A nanobody against a surface of acids and hydrocarbons

A surface that mixes carboxylates with nonpolar side chains poses a chemical problem: a binder must cover the greasy parts while leaving the charges either solvated or hydrogen bonded. The UPF0102 protein A2257_02210, from the Patescibacteria group, presented such a surface across a helix, a loop and the neighboring strand. All structures and effects described here came from computation, and none was measured in an experiment.

Target sequence: MSDERQKLGRFGEMLACEYLVRHGYKIIDKNYRTRGGEIDIIAQKDETIVFVEVKTRKSGNFGAPEEAIDERKQVKICQTVECYLQSNNLLDREFRLDSIAIVLDVSGKKAKVRHKKDIYIDNY

Starting nanobody, numbered sequentially along its chain: QVQLVESGGGLVQTGGSLRLSCAASGRTSSIYAMGWFRQAPGKEREFVSSIAWYTGSTFYANSVKGRFTISRDNAKNTVYLQMNSLKAEDTAVYYCAAKAYRLGRISDPGGYDYWGQGTQVTVSS

This is the structural model for those sequences.
């Protein structure tokens, strides 16, 4: 991954965290990793644990900031979520998966945020 | 598109045992948990037991703890409920259910996305 792409991803995750805090979420953890996968942001809204995938890209098709997640990535996300819940004794806690798309304009100074809540990870 | 097929219900005497099975087919990779709910005539559907798909952690309603055991055979995508020391109050239609990775609690029927057709368990004196 290029240095510019890493910087873009880190900036997008920062914006996503700021967005979440502004909207009443508490950030629990960032870049949670297991041997099998990674979760970009783990947050909490009221009593619900919210697992967030962040996608960041420069200006383009606003209506499709995320591409379909392949089945292997879906399995990794689900396994990583369950590992987090188990290790924190939260398997019976209400939880959901969200996505946040960050689209930066050409200048990189303005951002549009699209937050999809309770996404269903099931690949057709 | 997960399909669930229960089996193993029937008539049994108080103090007896039954073993229920639930086979899952289709796109099972999105399943967080599988488990059992039951509904007696005139009552709401209630949680019995569930098992987390990946980790194998188990959950039981207080009314069945120590008598029922849930287990999973990963190779067959099948969940079992071993029911021992059966009582008349265990008489119900037992439903297998599967929960995806989304909103809802593991003990709440509203949190489950896929349901079997049910199998009758009748406990007589």

The first variant changed binder Arg27 to Lys in CDR1 and Ala52 to Gly in CDR2. Arg27 had formed salt bridges with target Glu71 and Asp122, while Ala52 grazed Glu82. The variant was predicted to bind more weakly. It gave no reliable pose, leaving the cause unclear.

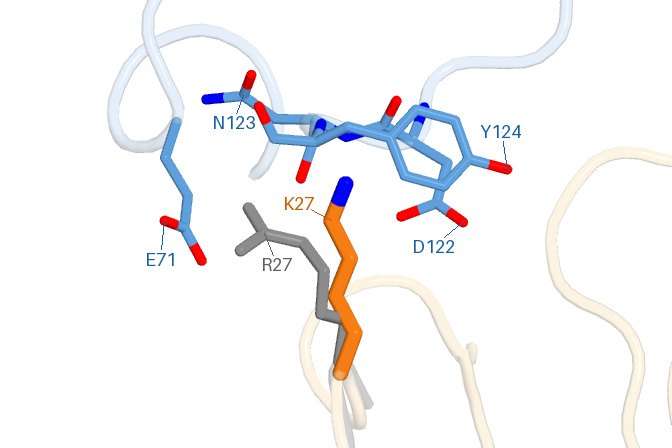
Arg27 to Lys near target Glu71 and Asp122, with the old side chain gray, the new one orange and target residues blue. Throughout, dashed lines are the polar contacts of just the one model drawn; the text follows the consensus of the predictions, so the two can differ.

Again from the starting design, Tyr54 to Glu and Thr55 to Asp altered CDR2. Tyr54 had packed on target Gln79, Glu82 and Cys83, and Thr55 had hydrogen bonded to Glu82. A much weaker binder was expected. No dependable pose emerged, but two added carboxylates beside Glu82 would plausibly have repelled it.

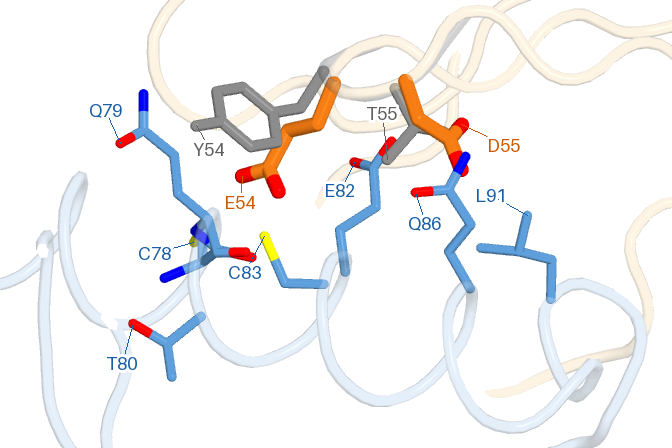
Tyr54 to Glu and Thr55 to Asp near target Gln79, Glu82 and Cys83.

Ala52 to Tyr and Thr55 to Ala replaced one residue that skimmed target Glu82 and another that bonded to it and touched Gln86. This variant was predicted to bind far more tightly and became the running best. The pose shifted: Tyr52 packed on Glu82, Leu85 and Leu91 and hydrogen bonded to the Leu91 backbone, taking over contacts from binder Tyr32. Ala55 kept a backbone bond to Glu82. The ring probably filled vacant space, although the two mutations were not separated.

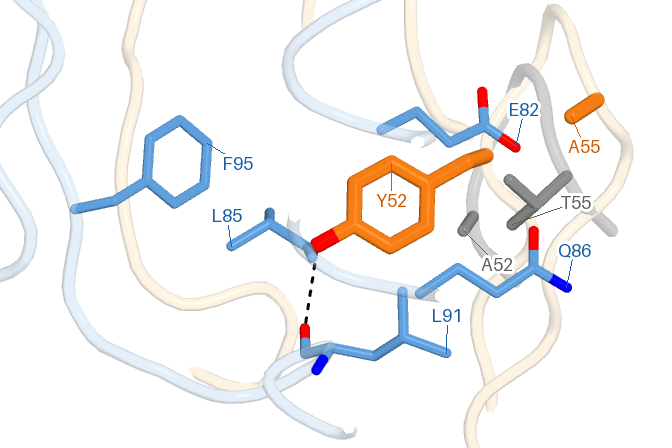
Ala52 to Tyr and Thr55 to Ala near target Glu82, Leu85 and Leu91.

Ala55 to Thr was then paired with Tyr101 to Leu in CDR3. Ala55 had rested on target Glu82, and Tyr101, in the shifted pose, on Asp122. The pair was predicted to destabilize the complex greatly. Thr55 regained its side-chain bond and Leu101 reached Cys78 and Phe95, but binder Tyr54 lost Val75 and Cys78, and Gly56 lost its bond to Glu82. The branched threonine may have unseated CDR2.

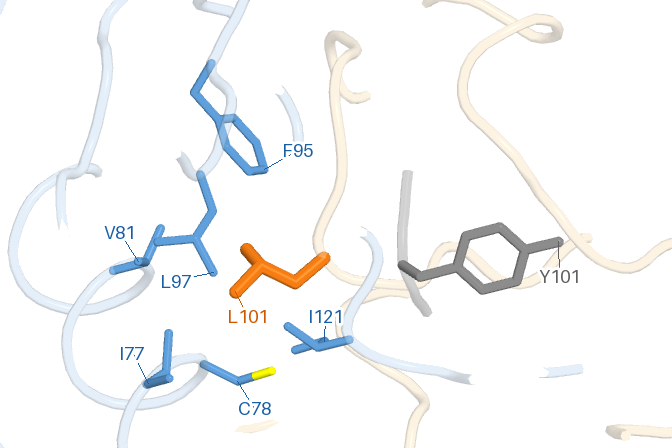
Tyr101 to Leu near target Cys78, Val81 and Phe95.

Ser57 to Arg and Leu103 to Ile came next. Ser57 had hydrogen bonded to target Glu82 and Gln86, while Leu103 lay on Phe95, Arg96, Leu97 and Ile121. Affinity was expected to fall sharply. Without a trustworthy pose, neither the long cation nor the altered branching could be blamed.

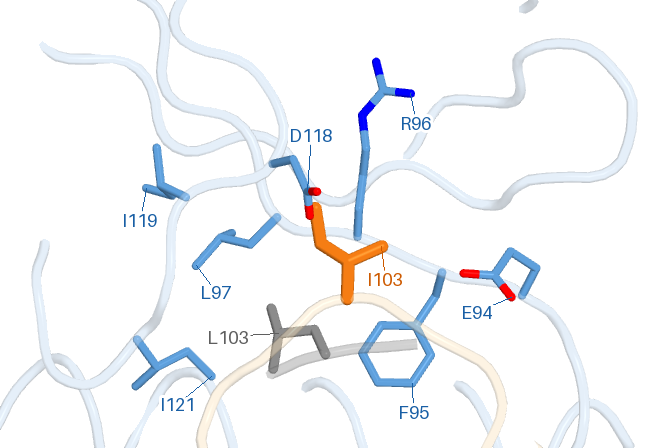
Leu103 to Ile near target Phe95, Arg96, Leu97 and Ile121.

Tyr32 to Leu and Ala100 to Gly trimmed a ring that touched target Cys78 and a methyl group that brushed Asp122. Predicted affinity was essentially unchanged. Leu32 reached Cys78, Val81 and Phe95, but binder Leu103 left Phe95 and Leu97, so gains and losses may have cancelled.

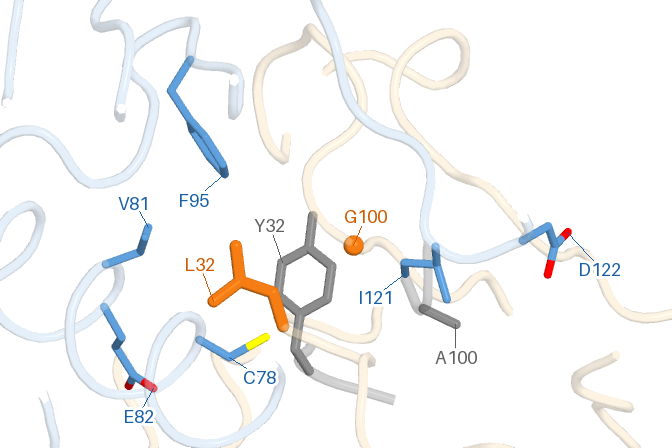
Tyr32 to Leu and Ala100 to Gly near target Cys78, Val81 and Phe95.

Another variant combined Gly56 to Ile with Arg105 to Thr. The Gly56 backbone had bonded to target Glu82, and Arg105 had lain along Asp92, Arg93 and Glu94, forming a salt bridge with Asp92. It was predicted to bind far more weakly and could not be placed with confidence. Both new residues branch next to the backbone, which might have strained their loops.

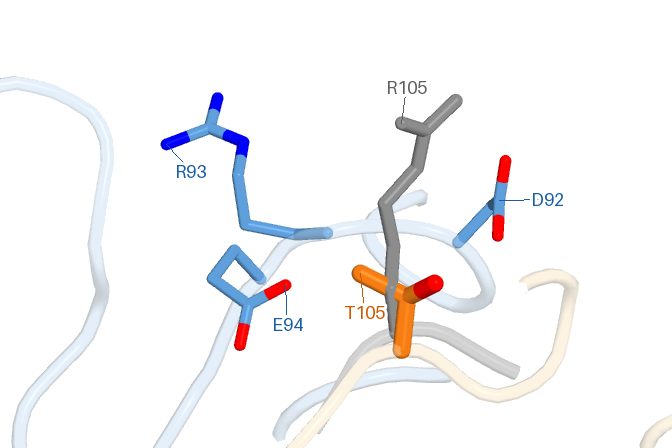
Arg105 to Thr near target Asp92, Arg93 and Glu94.

In CDR3, Ala100 to Asp and Leu103 to Tyr changed the light contact with target Asp122 and the packing on the Phe95 strand. The mutations were expected to reduce affinity severely. Asp100 sat close to the like charge of Asp122, Tyr103 traded the strand contacts for a hydrogen bond to Asp118, and binder Arg105 lost its salt bridge. Repulsion and lost packing probably both contributed.

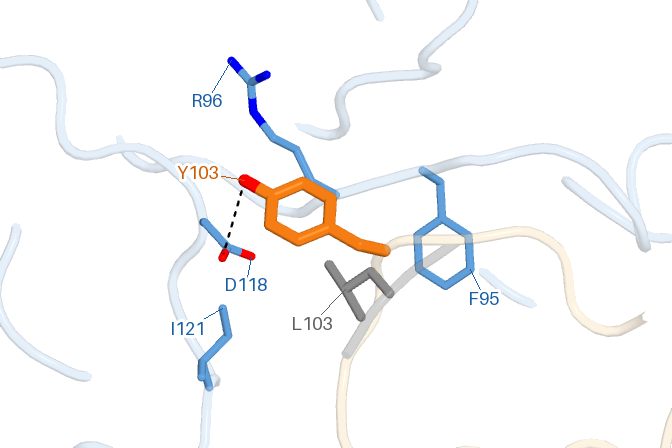
Leu103 to Tyr near target Phe95, Arg96 and Asp118.

Ser30 to Met and Gly104 to Pro replaced a hydrogen-bond partner of target Asp122 and a glycine at the edge of Phe95. The complex was predicted to be strongly destabilized, and its geometry was uncertain. Methionine lacks the hydroxyl and proline the backbone NH, so lost hydrogen bonding was one possible cause.

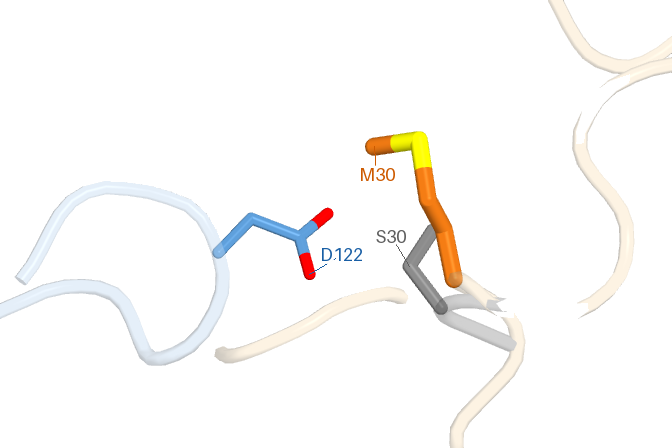
Ser30 to Met near target Asp122.

Tyr32 to Arg and Tyr101 to Ser removed the rings touching target Cys78 and Asp122, respectively. This was expected to be a far weaker binder. No credible pose resulted, though a charge and a small hydroxyl would seem poor cover for the nonpolar surface around Cys78.

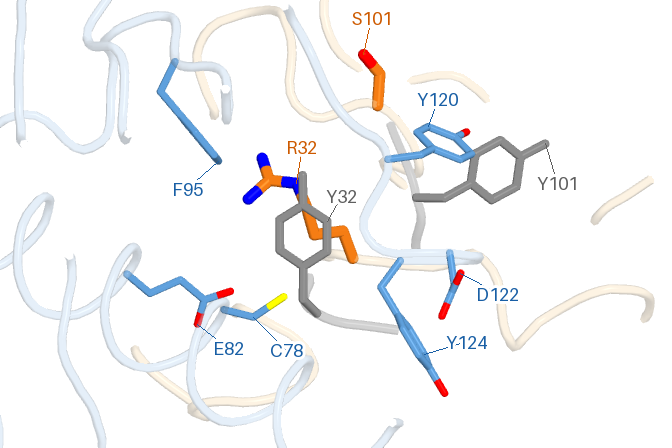
Tyr32 to Arg and Tyr101 to Ser near target Cys78, Phe95 and Asp122.

The same two rings were exchanged in Tyr32 to Leu and Tyr101 to Leu. The variant was predicted to bind more tightly and became the running best. Leu32 packed on target Cys78 and Phe95, while Leu101 settled among Cys78, Val81, Phe95, Leu97 and Ile121. Together they apparently buried a hydrophobic patch between helix and strand. Neither had brought a gain with its earlier partner mutation, so context seemed to matter.

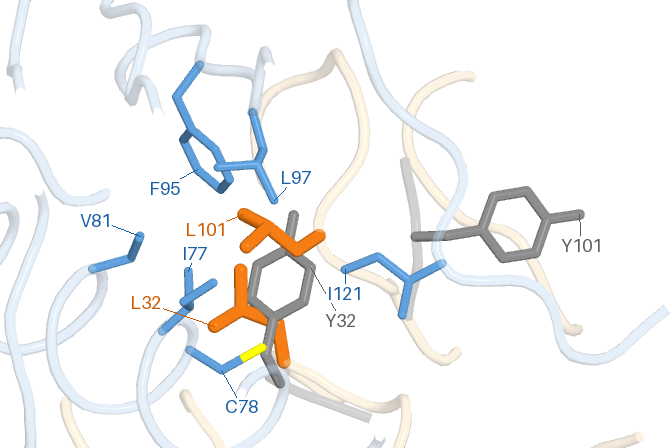
Tyr32 to Leu and Tyr101 to Leu near target Cys78, Val81, Phe95 and Leu97.

Tyr54 to Trp and Leu101 to Trp enlarged the residue on target Val75, Cys78 and Gln79 and the one in that patch. Weaker binding was predicted. Trp54 kept the same partners and Trp101 touched more residues, but binder Leu103 and Gly104 lost backbone bonds to Asp118 and Phe95. The indole at 101 may have pushed CDR3 off the strand.

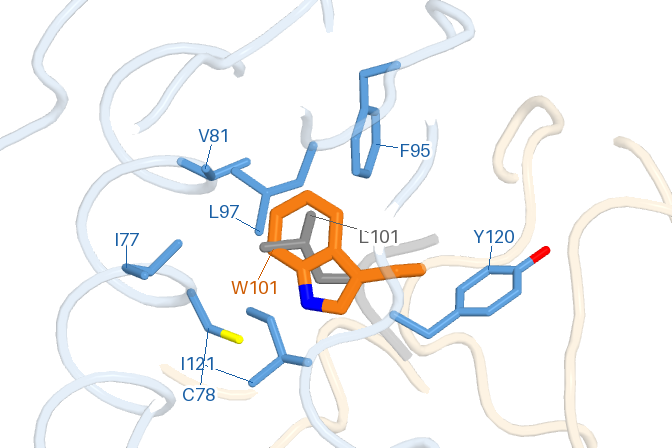
Leu101 to Trp near target Ile77, Val81, Phe95 and Leu97.

Ser57 to Pro and Thr58 to Ile altered the serine bonded to target Glu82 and Gln86 and its neighbor, which just reached Leu91. The predicted stability of the complex hardly moved. Pro57 packed on Gln86 and Leu91, Ile58 stayed peripheral, and binder Trp53 gained a backbone bond to Glu82, perhaps offsetting those lost.

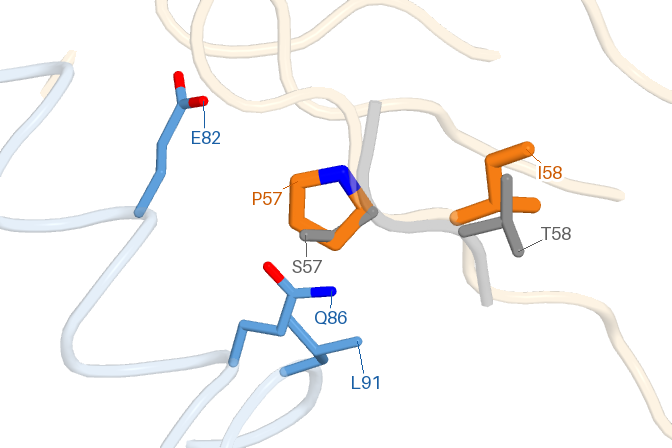
Ser57 to Pro and Thr58 to Ile near target Glu82, Gln86 and Leu91.

Arg27 to Ser accompanied Ser57 to Asn. Arg27 by then only lay against target Asn123, and Ser57 still bonded to Glu82 and Gln86. The variant was expected to bind about equally well. Asn57 reproduced those bonds and Ser27 grazed Asp122, suggesting that the arginine had contributed little in this pose.

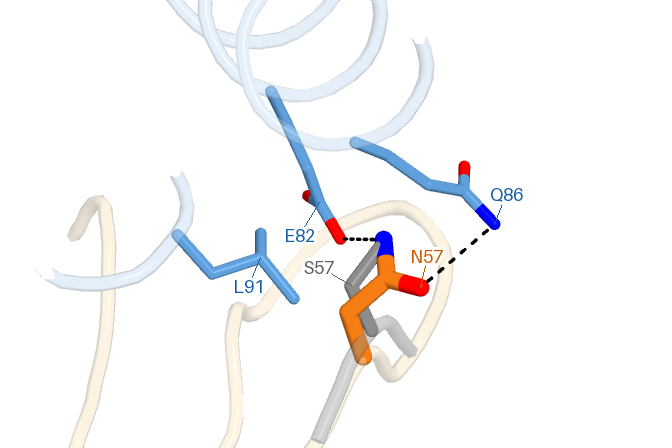
Ser57 to Asn near target Glu82, Gln86 and Leu91.

Gly56 to His and Ala100 to Gly changed a residue whose backbone bonded to target Glu82 and one with no steady contact. They were expected to enhance affinity and were carried into the running best. His56 kept the backbone bond and Gly100 brushed Phe95. Binder Arg105 regained its salt bridge and backbone contact with Asp92, while Leu101 lost Phe95 and Ile121. The new side chains did not explain the gain, which may have reflected a resettling of the loops.

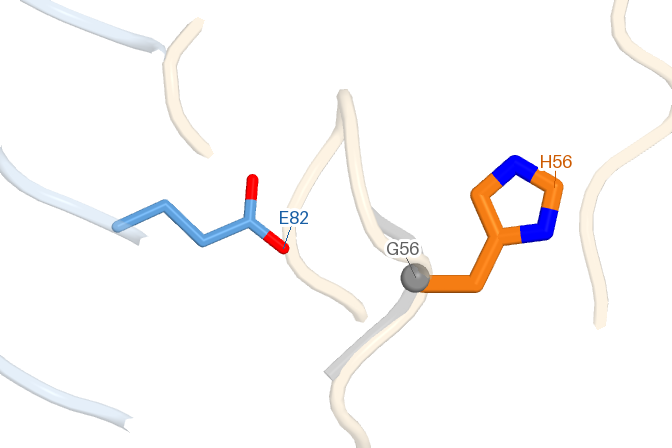
Gly56 to His near target Glu82.

Phe59 to Tyr and Leu103 to Phe modified residues packed on target Asp92 and on Glu94 and Arg96, respectively. Affinity was predicted to stay about level. Both kept their partners, and Phe103 added Thr48 while retaining the backbone bond to Asp118, so there was apparently room for a ring.

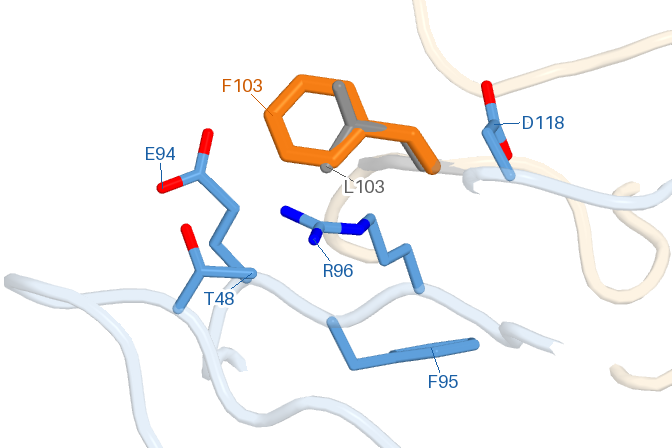
Leu103 to Phe near target Thr48, Glu94, Arg96 and Asp118.

Arg105 to Glu and Ile106 to Tyr replaced the salt-bridge partner of target Asp92 and a residue lying on Leu91 and Asp92. The prediction was for much weaker binding. No pose was reliable, but a carboxylate facing Asp92 and Glu94 would probably have been repelled.

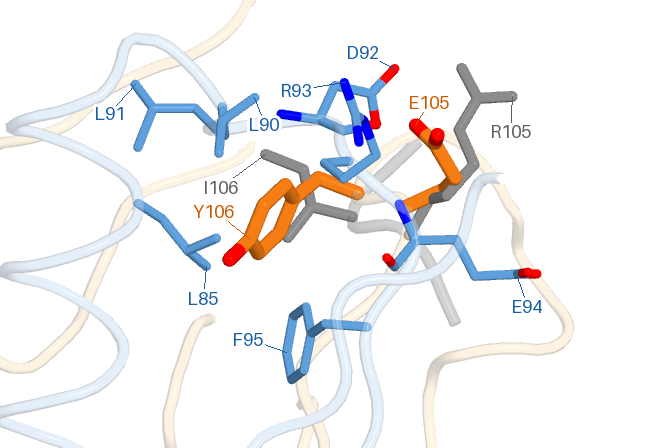
Arg105 to Glu and Ile106 to Tyr near target Leu91, Asp92 and Glu94.

Ser57 to Tyr and Arg105 to Asn removed the groups bonded to target Glu82 and Gln86 and to Asp92. The variant was expected to be a comparable binder. Tyr57 retained only Leu91, and Asn105 lightly touched the Asp92 loop. New CDR1 contacts with Gln74, Val81 and Asp122 may have compensated, and the salt bridge appeared dispensable here.

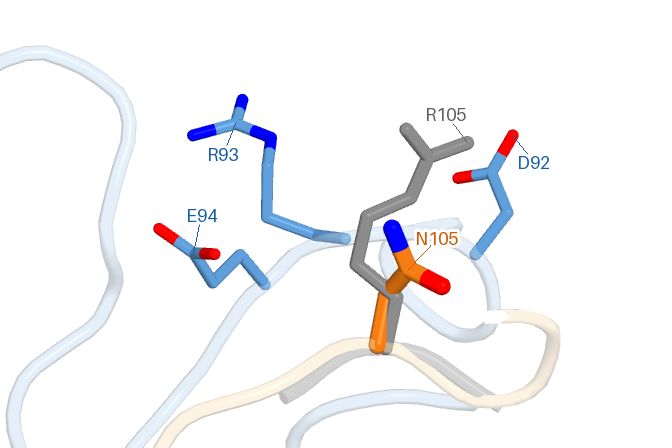
Arg105 to Asn near target Asp92, Arg93 and Glu94.

The best design overall carried Leu32, Tyr52, Ala55, His56, Gly100 and Leu101. It was predicted to bind far more tightly than the starting nanobody, with a confidently modelled interface.

Final sequence: QVQLVESGGGLVQTGGSLRLSCAASGRTSSILAMGWFRQAPGKEREFVSSIYWYAHSTFYANSVKGRFTISRDNAKNTVYLQMNSLKAEDTAVYYCAAKGLRLGRISDPGGYDYWGQGTQVTVSS

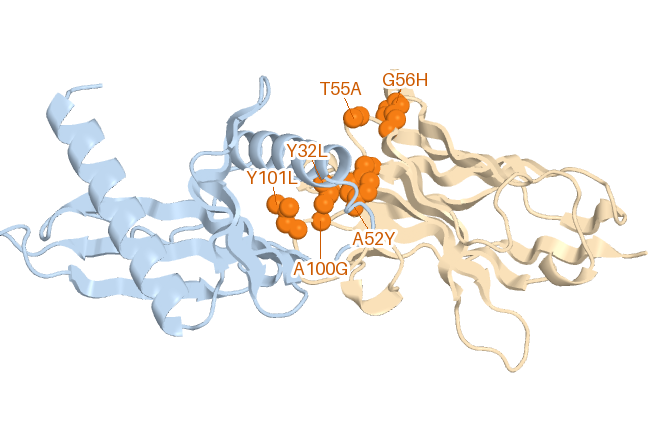
The final complex, with the target pale blue, the binder pale orange and the side chains that differ from the start as orange spheres.

The predictions favored leucines at binder positions 32 and 101 over the target's Cys78, Val81, Phe95 and Leu97, Tyr52 against Leu85 and Leu91, and an aromatic ring at 54 along the helix. They also favored backbone hydrogen bonds from CDR2 to Glu82, with a small residue at 55, and from positions 103 and 104 to Asp118 and Phe95. His56 and Gly100 were favored as a pair. Position 103 accepted Leu or Phe, 105 accepted Arg or Asn, and 57 tolerated several neutral residues. Although mutations were always tested in pairs, the predictions argued against acids near Glu82, Asp92 or Asp122, polar replacements at the hydrophobic patch, and bulk or proline that could disturb the pairing of CDR3 with the strand.